Side-chain swaps in a minibinder against Cupin

The target is Cupin, from Actinomycetes.

Target sequence: MTDIDVIAREHLSAAGSATHGRSAAMVAQDGPLRQTVLALRAGSVLGEHNAPLAASIYVLEGSVTVVSASGRLVVNENQLEIIPQERHSVEANEDSVFLLTAVTETHLDSGSSKA

Starting binder sequence: DKLEIYVVDREVKKDGTKIYTVKTEGITYYLKLDKNNTITEAKSEKGEDAFDFAVYFMLLFAMPKSGKYTYRVN

Co-folded model of the target and the binder:
């Protein structure tokens, strides 16, 4: 059992003391399912990345804006949104902590480069 | 669409600290995670901050062993 409230408070505190105002940890993984807690100080940004096959964002505290080519989506405390399957970034409107959930496929190639 | 990532090296210390050397798109990244999988260091070979990449690495590849990995994106 993972206590998400405890983890969220810890990462908010860690982001406050971090050089770049950010803290993150993977909190769950089961096959293709991955969950990461992220904390951002107000004005900090999680930079643009390709989208996984499916992803959602759940804001535990604060408010963030998900920014993509399709536009801007504000996600407030206790709101859950599906992240569009396009490149996106996350901007913290205030000190925030949120849970990212992703489903993805990763393939290990048998031809590891060092022969 | 596919993206390719090479885990050039992976070290897991006795205390659970994980140290990765990862190459993708011509750039080498150095990532350090503690026993709780918290990112404690993330930088490129030029010393630039790579926190965003480290988050991406965790979400898509979930603590892989050394090797070449690909995944599908939309």
């Amino acid at each position: 059992m993972t206590d998400i409230d405890v983890i969220a408070r810890e990462h908010l505190s860690a982001a406050g003391s971090a050089t770049h105002g950010r803290s993150a940890a993977m909190v769950a993984q089961d096959g293709p399912l991955r969950q990461t807690v992220l904390a951002l100080r107000a004005g900090s940004v999680l930079g643009e990345h390709n989208a996984p096959l499916a992803a959602s964002i759940y804001v535990l505290e604060g408010s963030v804006t998900v920014v993509s080519a399709s536009g801007r989506l504000v996600v407030n405390e206790n709101q859950l949104e599906i992240i569009p399957q396009e490149r996106h970034s996350v901007e913290a409107n205030e000190d925030s902590v949120f849970l990212l959930t992703a489903v993805t496929e990763t393939h290990l190639d048998s031809g590891s480069s060092k022969a | 669409d596919k993206l390719e990532i090479y885990v050039v090296d992976r070290e897991v210390k006795k205390d659970g600290t994980k140290i990765y050397t990862v190459k993708t798109e011509g750039i080498t990244y150095y990532l350090k995670l503690d026993k709780n999988n918290t990112i404690t260091e993330a930088k490129s070979e030029k010393g630039e901050d790579a926190f965003d990449f480290a988050v991406y690495f965790m979400l898509l590849f979930a603590m892989p062993k050394s090797g070449k990995y690909t995944y599908r994106v939309n």

All structures and binding effects described here are computed predictions, not measurements.

Does F61W/A62F/D49A gain or lose affinity relative to its parent, the starting design?

Result: Neither; predicted affinity is about the same, so the parent stays. Binder A49 gives up a salt bridge to target R22, and W61 only grazes target T106. In the loop after the binder's helix, F62 takes over from M63 in leaning on target M26. Losses and gains may cancel.

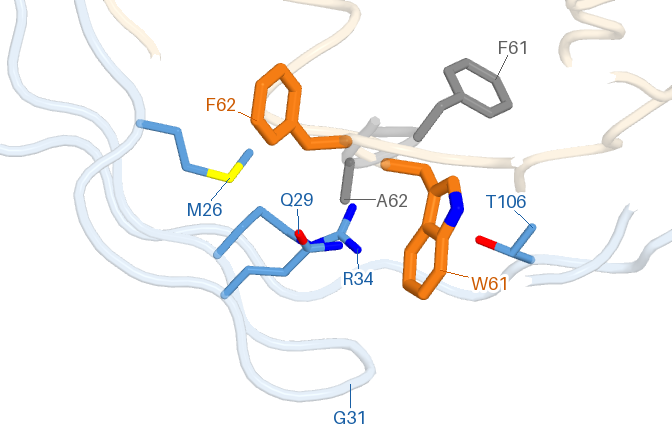
A62F and F61W near target M26, Q29, R34 and T106, with old side chains gray, new ones orange and target residues blue. Only one of the repeated predictions is pictured each time, with dashes for its possible hydrogen bonds; the text goes by what most predictions agree on, which may be fewer bonds.

Is N37I/D49Y/G67F worth making?

Result: Probably not; binding is predicted to fall. Binder I37 keeps its backbone hydrogen bond to target M26 and adds packing there, while F67 makes no lasting contact. Y49 rests against target R22 without the salt bridge. The previous variant tolerates losing that bridge, so the packing lost by binder T38, A62 and M63 may also matter.

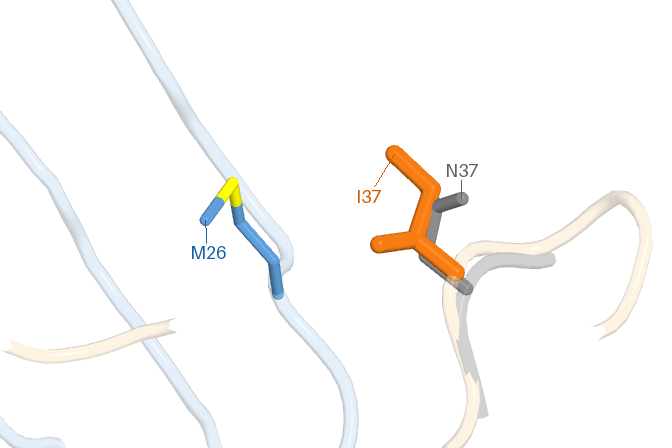
N37I beside target M26.

Is K68F deleterious to binding?

Result: No, it is predicted to be neutral. K68, in the binder's last strand, holds target D109 through a salt bridge and a backbone hydrogen bond. F68 loses these and merely brushes target S110, which suggests that this link is dispensable. The parent keeps its lysine.

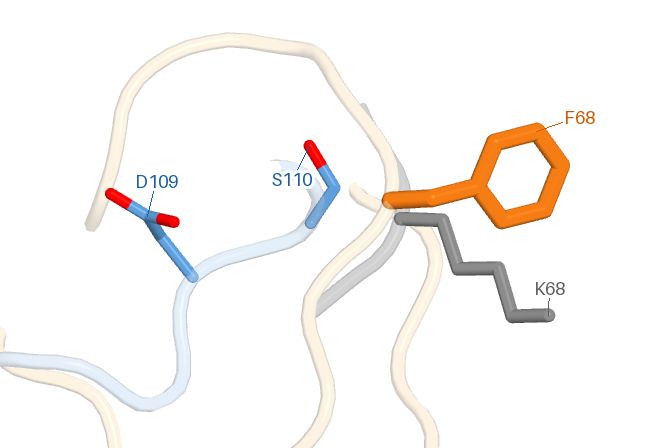
K68F with target D109 and S110.

What happens to binding with F51Q/K68Y/R72L?

Result: Predicted binding deteriorates. In the binder's helix, F51 lies across target R22, S23, A24 and L46, whereas Q51 reaches only H20 and R22. Binder Y68 loses its hold on target D109, and L72 gains contacts with target L53, E105 and H107. Losing the broad nonpolar ring at 51 is a likely cost, though that swap is not tested alone.

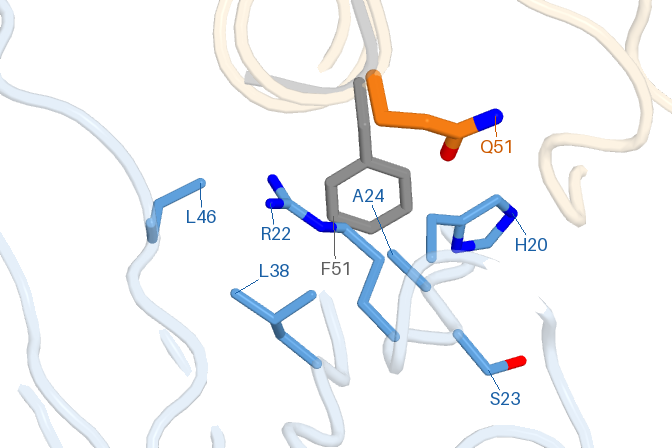
F51Q among target H20, R22, S23, A24 and L46.

Does the N36I/T38V/D52N variant gain or lose affinity?

Result: It is predicted to lose affinity. Binder I36 stays peripheral, and V38 adds packing against target A25. In the helix, N52 keeps a hydrogen bond to the backbone of target G47 but loses the R22 salt bridge and the contacts with L46 and H49. Asparagine is close to aspartate in size, so the missing charge is a plausible cause.

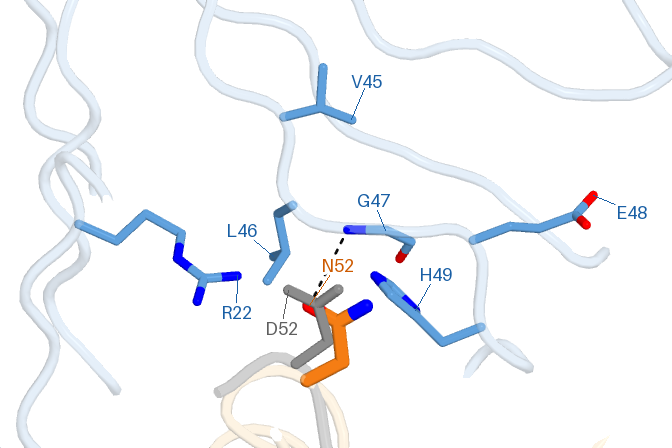
D52N with target R22, L46, G47 and H49.

Would A62G be worthwhile for the binder?

Result: Probably, yes. A gain in binding is predicted, and this variant becomes the parent. Binder A62 sits against target Q29 and R34, which glycine hardly reaches, while binder M58 gains contact with target M26. The contacts do not clearly explain the gain; glycine's backbone freedom may help the loop turn as it leaves the helix.

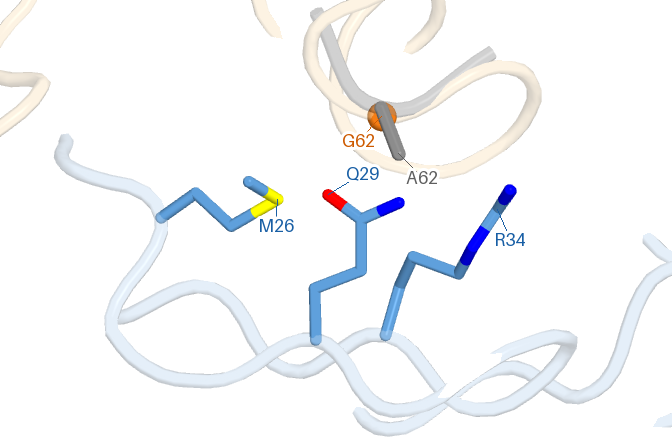
A62G near target M26, Q29 and R34.

Does D52P/Y56M/M63E harm binding?

Result: Yes, and the predicted loss is large. Binder P52 loses the salt bridge to target R22 and the hydrogen bond to G47, and proline may also strain the helix. M56 gives up the tyrosine's packing against target L46 and H49. E63 trades contact with target M26 for a backbone hydrogen bond to Q29. The damage may well be shared.

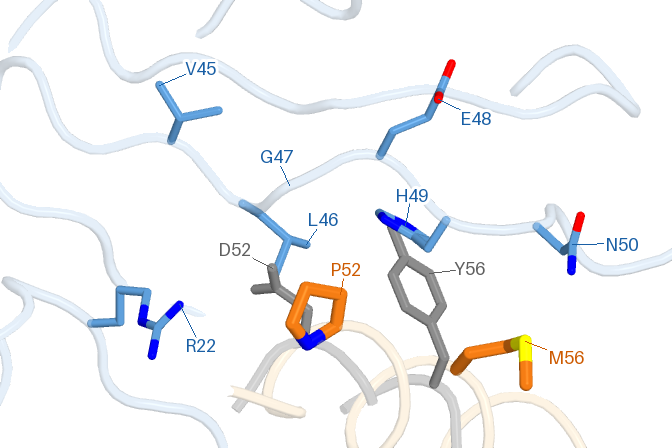
D52P and Y56M with target R22, L46, G47, H49 and N50.

How does binding respond to L59Y/G62E/M63Q?

Result: It is expected to weaken. Binder Y59 still meets target L100 and A102 and now reaches P52, which binder L60 stops touching. E62 settles against target Q29, and Q63 lets go of target M26. The larger ring may crowd its neighbor, but the variant also removes the favorable glycine.

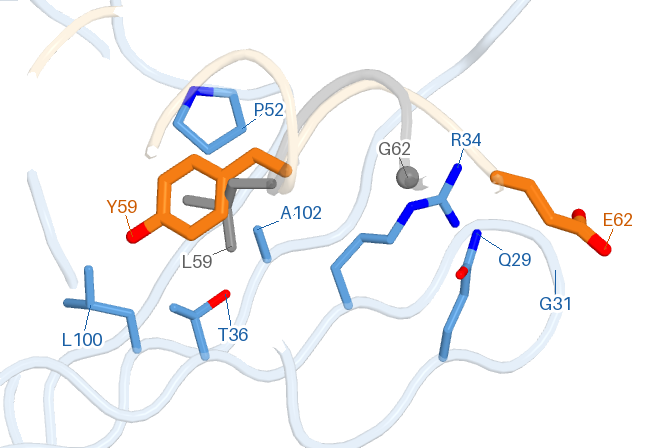
L59Y and G62E among target Q29, R34, P52, L100 and A102.

Does affinity rise or fall with N36V/T38Y/F51Y?

Result: Predicted affinity falls. Binder V36 remains at the margin, and Y38 adds contact with target S23. Y51 gains a hydrogen bond to the backbone of target A24 but leaves L46, while binder V55 loses target L38. The hydroxyl may draw the ring away from these leucines, at a cost the new bond does not repay.

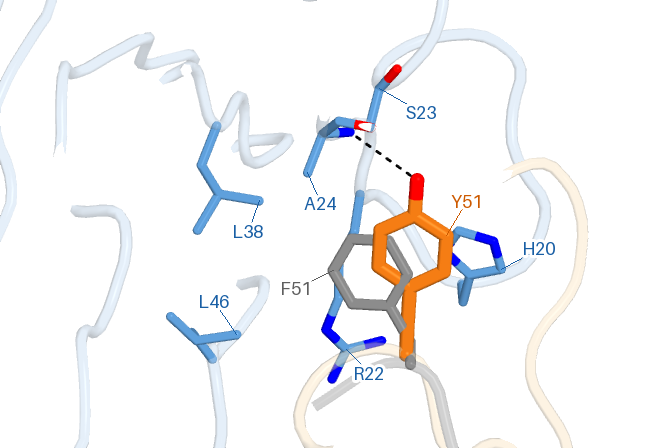
F51Y with target R22, S23, A24, L38 and L46.

Is there a case for L59M/L60A/Y71R?

Result: Probably, yes. Binding is predicted to improve, and all three swaps pass into the new parent. Binder M59 and A60 keep their backbone hydrogen bonds to target R34 but shed packing against R34 and P52, respectively. In the last strand, R71 trades much of the tyrosine's packing for a salt bridge to target D109 and a hydrogen bond to the backbone of E105, despite lying near the positive R34. These polar links may supply the gain, but no swap is isolated.

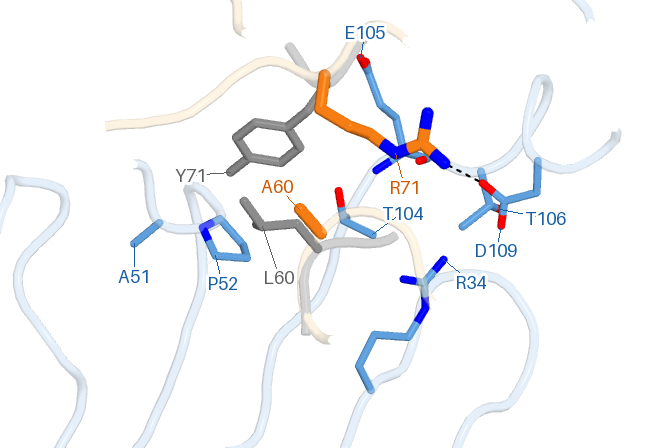
Y71R and L60A with target R34, P52, E105 and D109.

Is N36Q/F51L/R72M detrimental to binding?

Result: Yes, the prediction is unfavorable. Binder positions 36 and 72 only skim the target before and after. L51 retains target R22 but loses S23, A24 and L46, suggesting that a nonpolar side chain is not enough here without the ring's flat shape and reach.

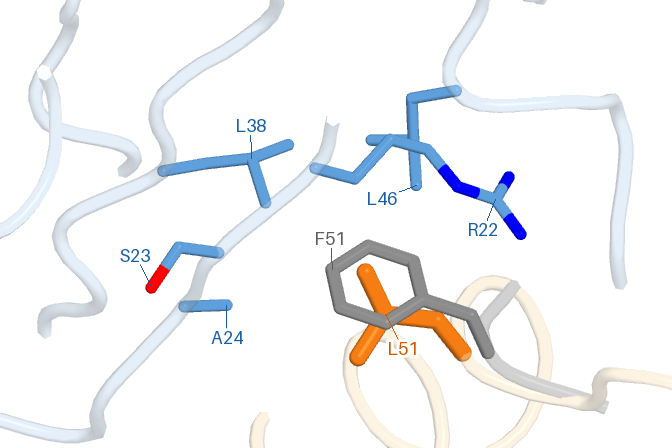
F51L beside target R22, S23, A24 and L46.

What happens when the binder carries A60E?

Result: Modelled binding deteriorates. The backbone hydrogen bond from binder position 60 moves from target R34 to T106, and along the helix F51, D52 and Y56 each lose some packing. Leucine at 60 lies against target P52 in earlier parents, so a charged group may suit this spot poorly and unsettle the helix.

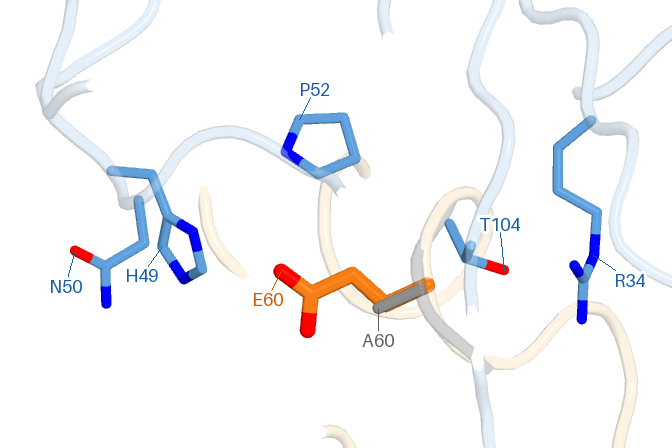
A60E near target R34, H49, P52 and T104.

Does the E25S/F51M/Y69I variant gain or lose affinity?

Result: It is predicted to lose a great deal. Binder position 25 has no lasting target contact either way. M51 keeps only target R22, as leucine does. I69 drops the tyrosine's contact with target D109, and the salt bridge from binder R71 goes too. Weakening separate patches at once may explain the size of the loss.

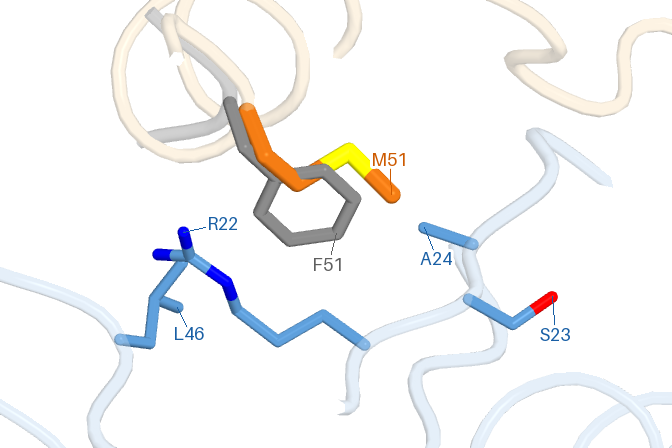
F51M with target R22, S23, A24 and L46.

Is D52K/F61W/R71D worth adopting?

Result: Probably not; binding is predicted to fall steeply. Binder K52 loses the salt bridge to target R22 and brings a positive charge near target R87. D71 loses the links to target E105 and D109, while W61 gains packing against target T106. Both charge reversals remove an attraction, and either could contribute.

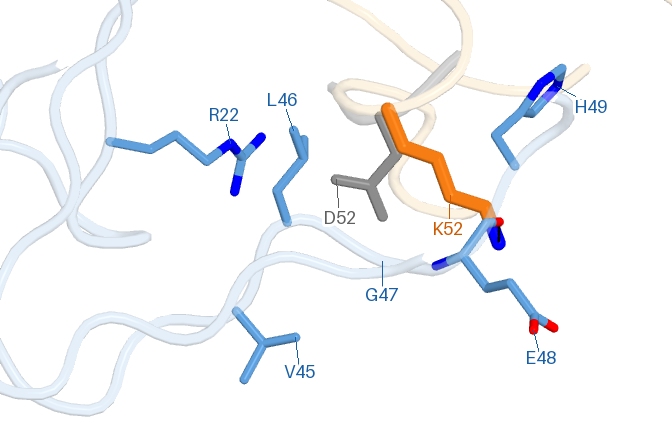
D52K with target R22, L46, G47 and E48.

Is K68T harmful to binding?

Result: No, its computed effect is neutral, and the parent stays. Binder K68 has no persistent target contact in this parent, and T68 only grazes target S112 and S113. As with K68F, the side chain seems to matter little.

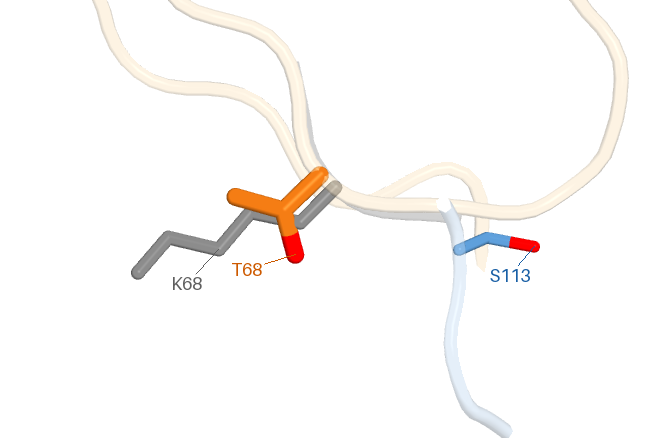
K68T near target S113.

What becomes of binding with D1S/M59L/A60L?

Result: It is predicted to improve, making this variant the parent. Binder S1 scarcely reaches target N50. L59 adds target R34 and T36 to its packing against L100 and A102, and L60 regains target P52. Binder Y56 also forms a hydrogen bond to target H88. The restored leucines probably fill this surface better, which hints that the earlier gain with Y71R comes despite their removal.

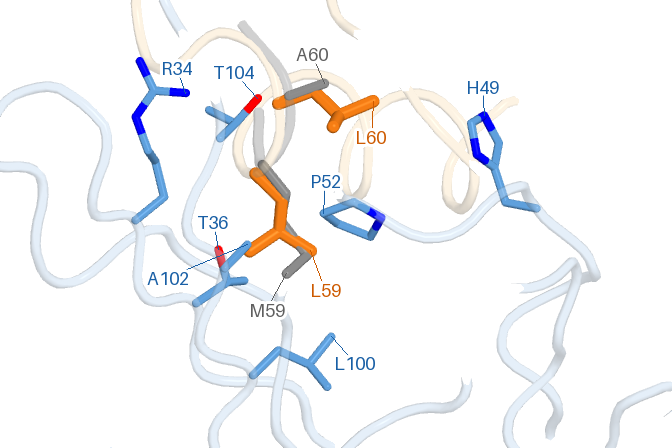
M59L and A60L among target R34, T36, P52, L100 and A102.

Does R71Q raise or lower affinity?

Result: Neither; predicted affinity is about level, so the parent keeps arginine. Binder Q71 retains the hydrogen bond to the backbone of target E105 and adds one to T104. It loses the salt bridge with target D109 but also the like-charge approach to R34, and these changes may offset each other.

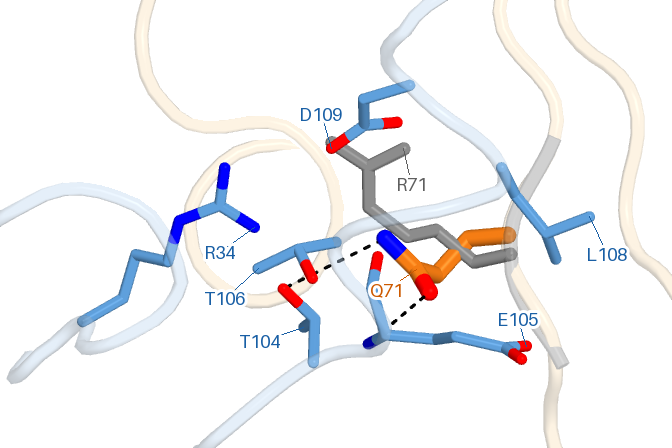
R71Q with target R34, T104, E105 and D109.

The best design overall carries D1S/A62G/Y71R and is predicted to bind far better than the start, with a confidently modelled interface.

Final binder sequence: SKLEIYVVDREVKKDGTKIYTVKTEGITYYLKLDKNNTITEAKSEKGEDAFDFAVYFMLLFGMPKSGKYTRRVN

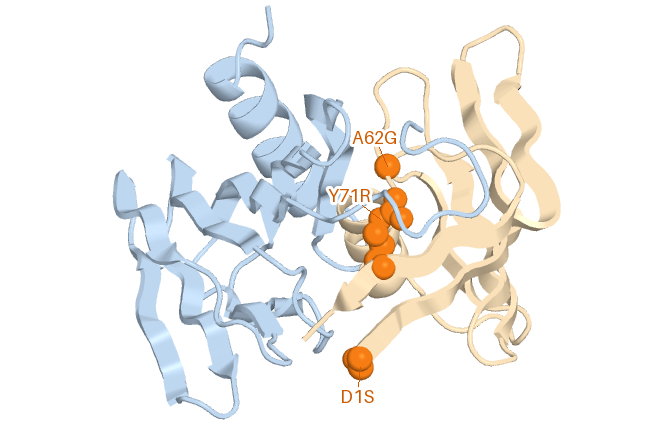
The final complex, with the target pale blue, the binder pale orange and the side chains changed by D1S/A62G/Y71R as orange spheres.

Against this target, the predictions favor a binder whose helix carries the interface. Phenylalanine at 51 covers target R22, S23 and A24, and aspartate at 52 pairs with target R22 and the backbone of G47. Every variant replacing either fares worse, although each includes other swaps. Binder V55 and Y56 cover target L38, L46 and H49, while leucines at 59 and 60 appear to suit target L100, A102 and P52. Outside the helix, binder N37 and I39 make backbone hydrogen bonds to target M26 and A24.

The predictions also favor glycine over alanine at binder position 62, and accept arginine or glutamine at 71, both able to hydrogen bond to the backbone of target E105. Position 68 appears tolerant. They argue against removing the ring at 51 or adding a hydroxyl to it, removing or reversing the negative charge at 52, and placing glutamate at 60.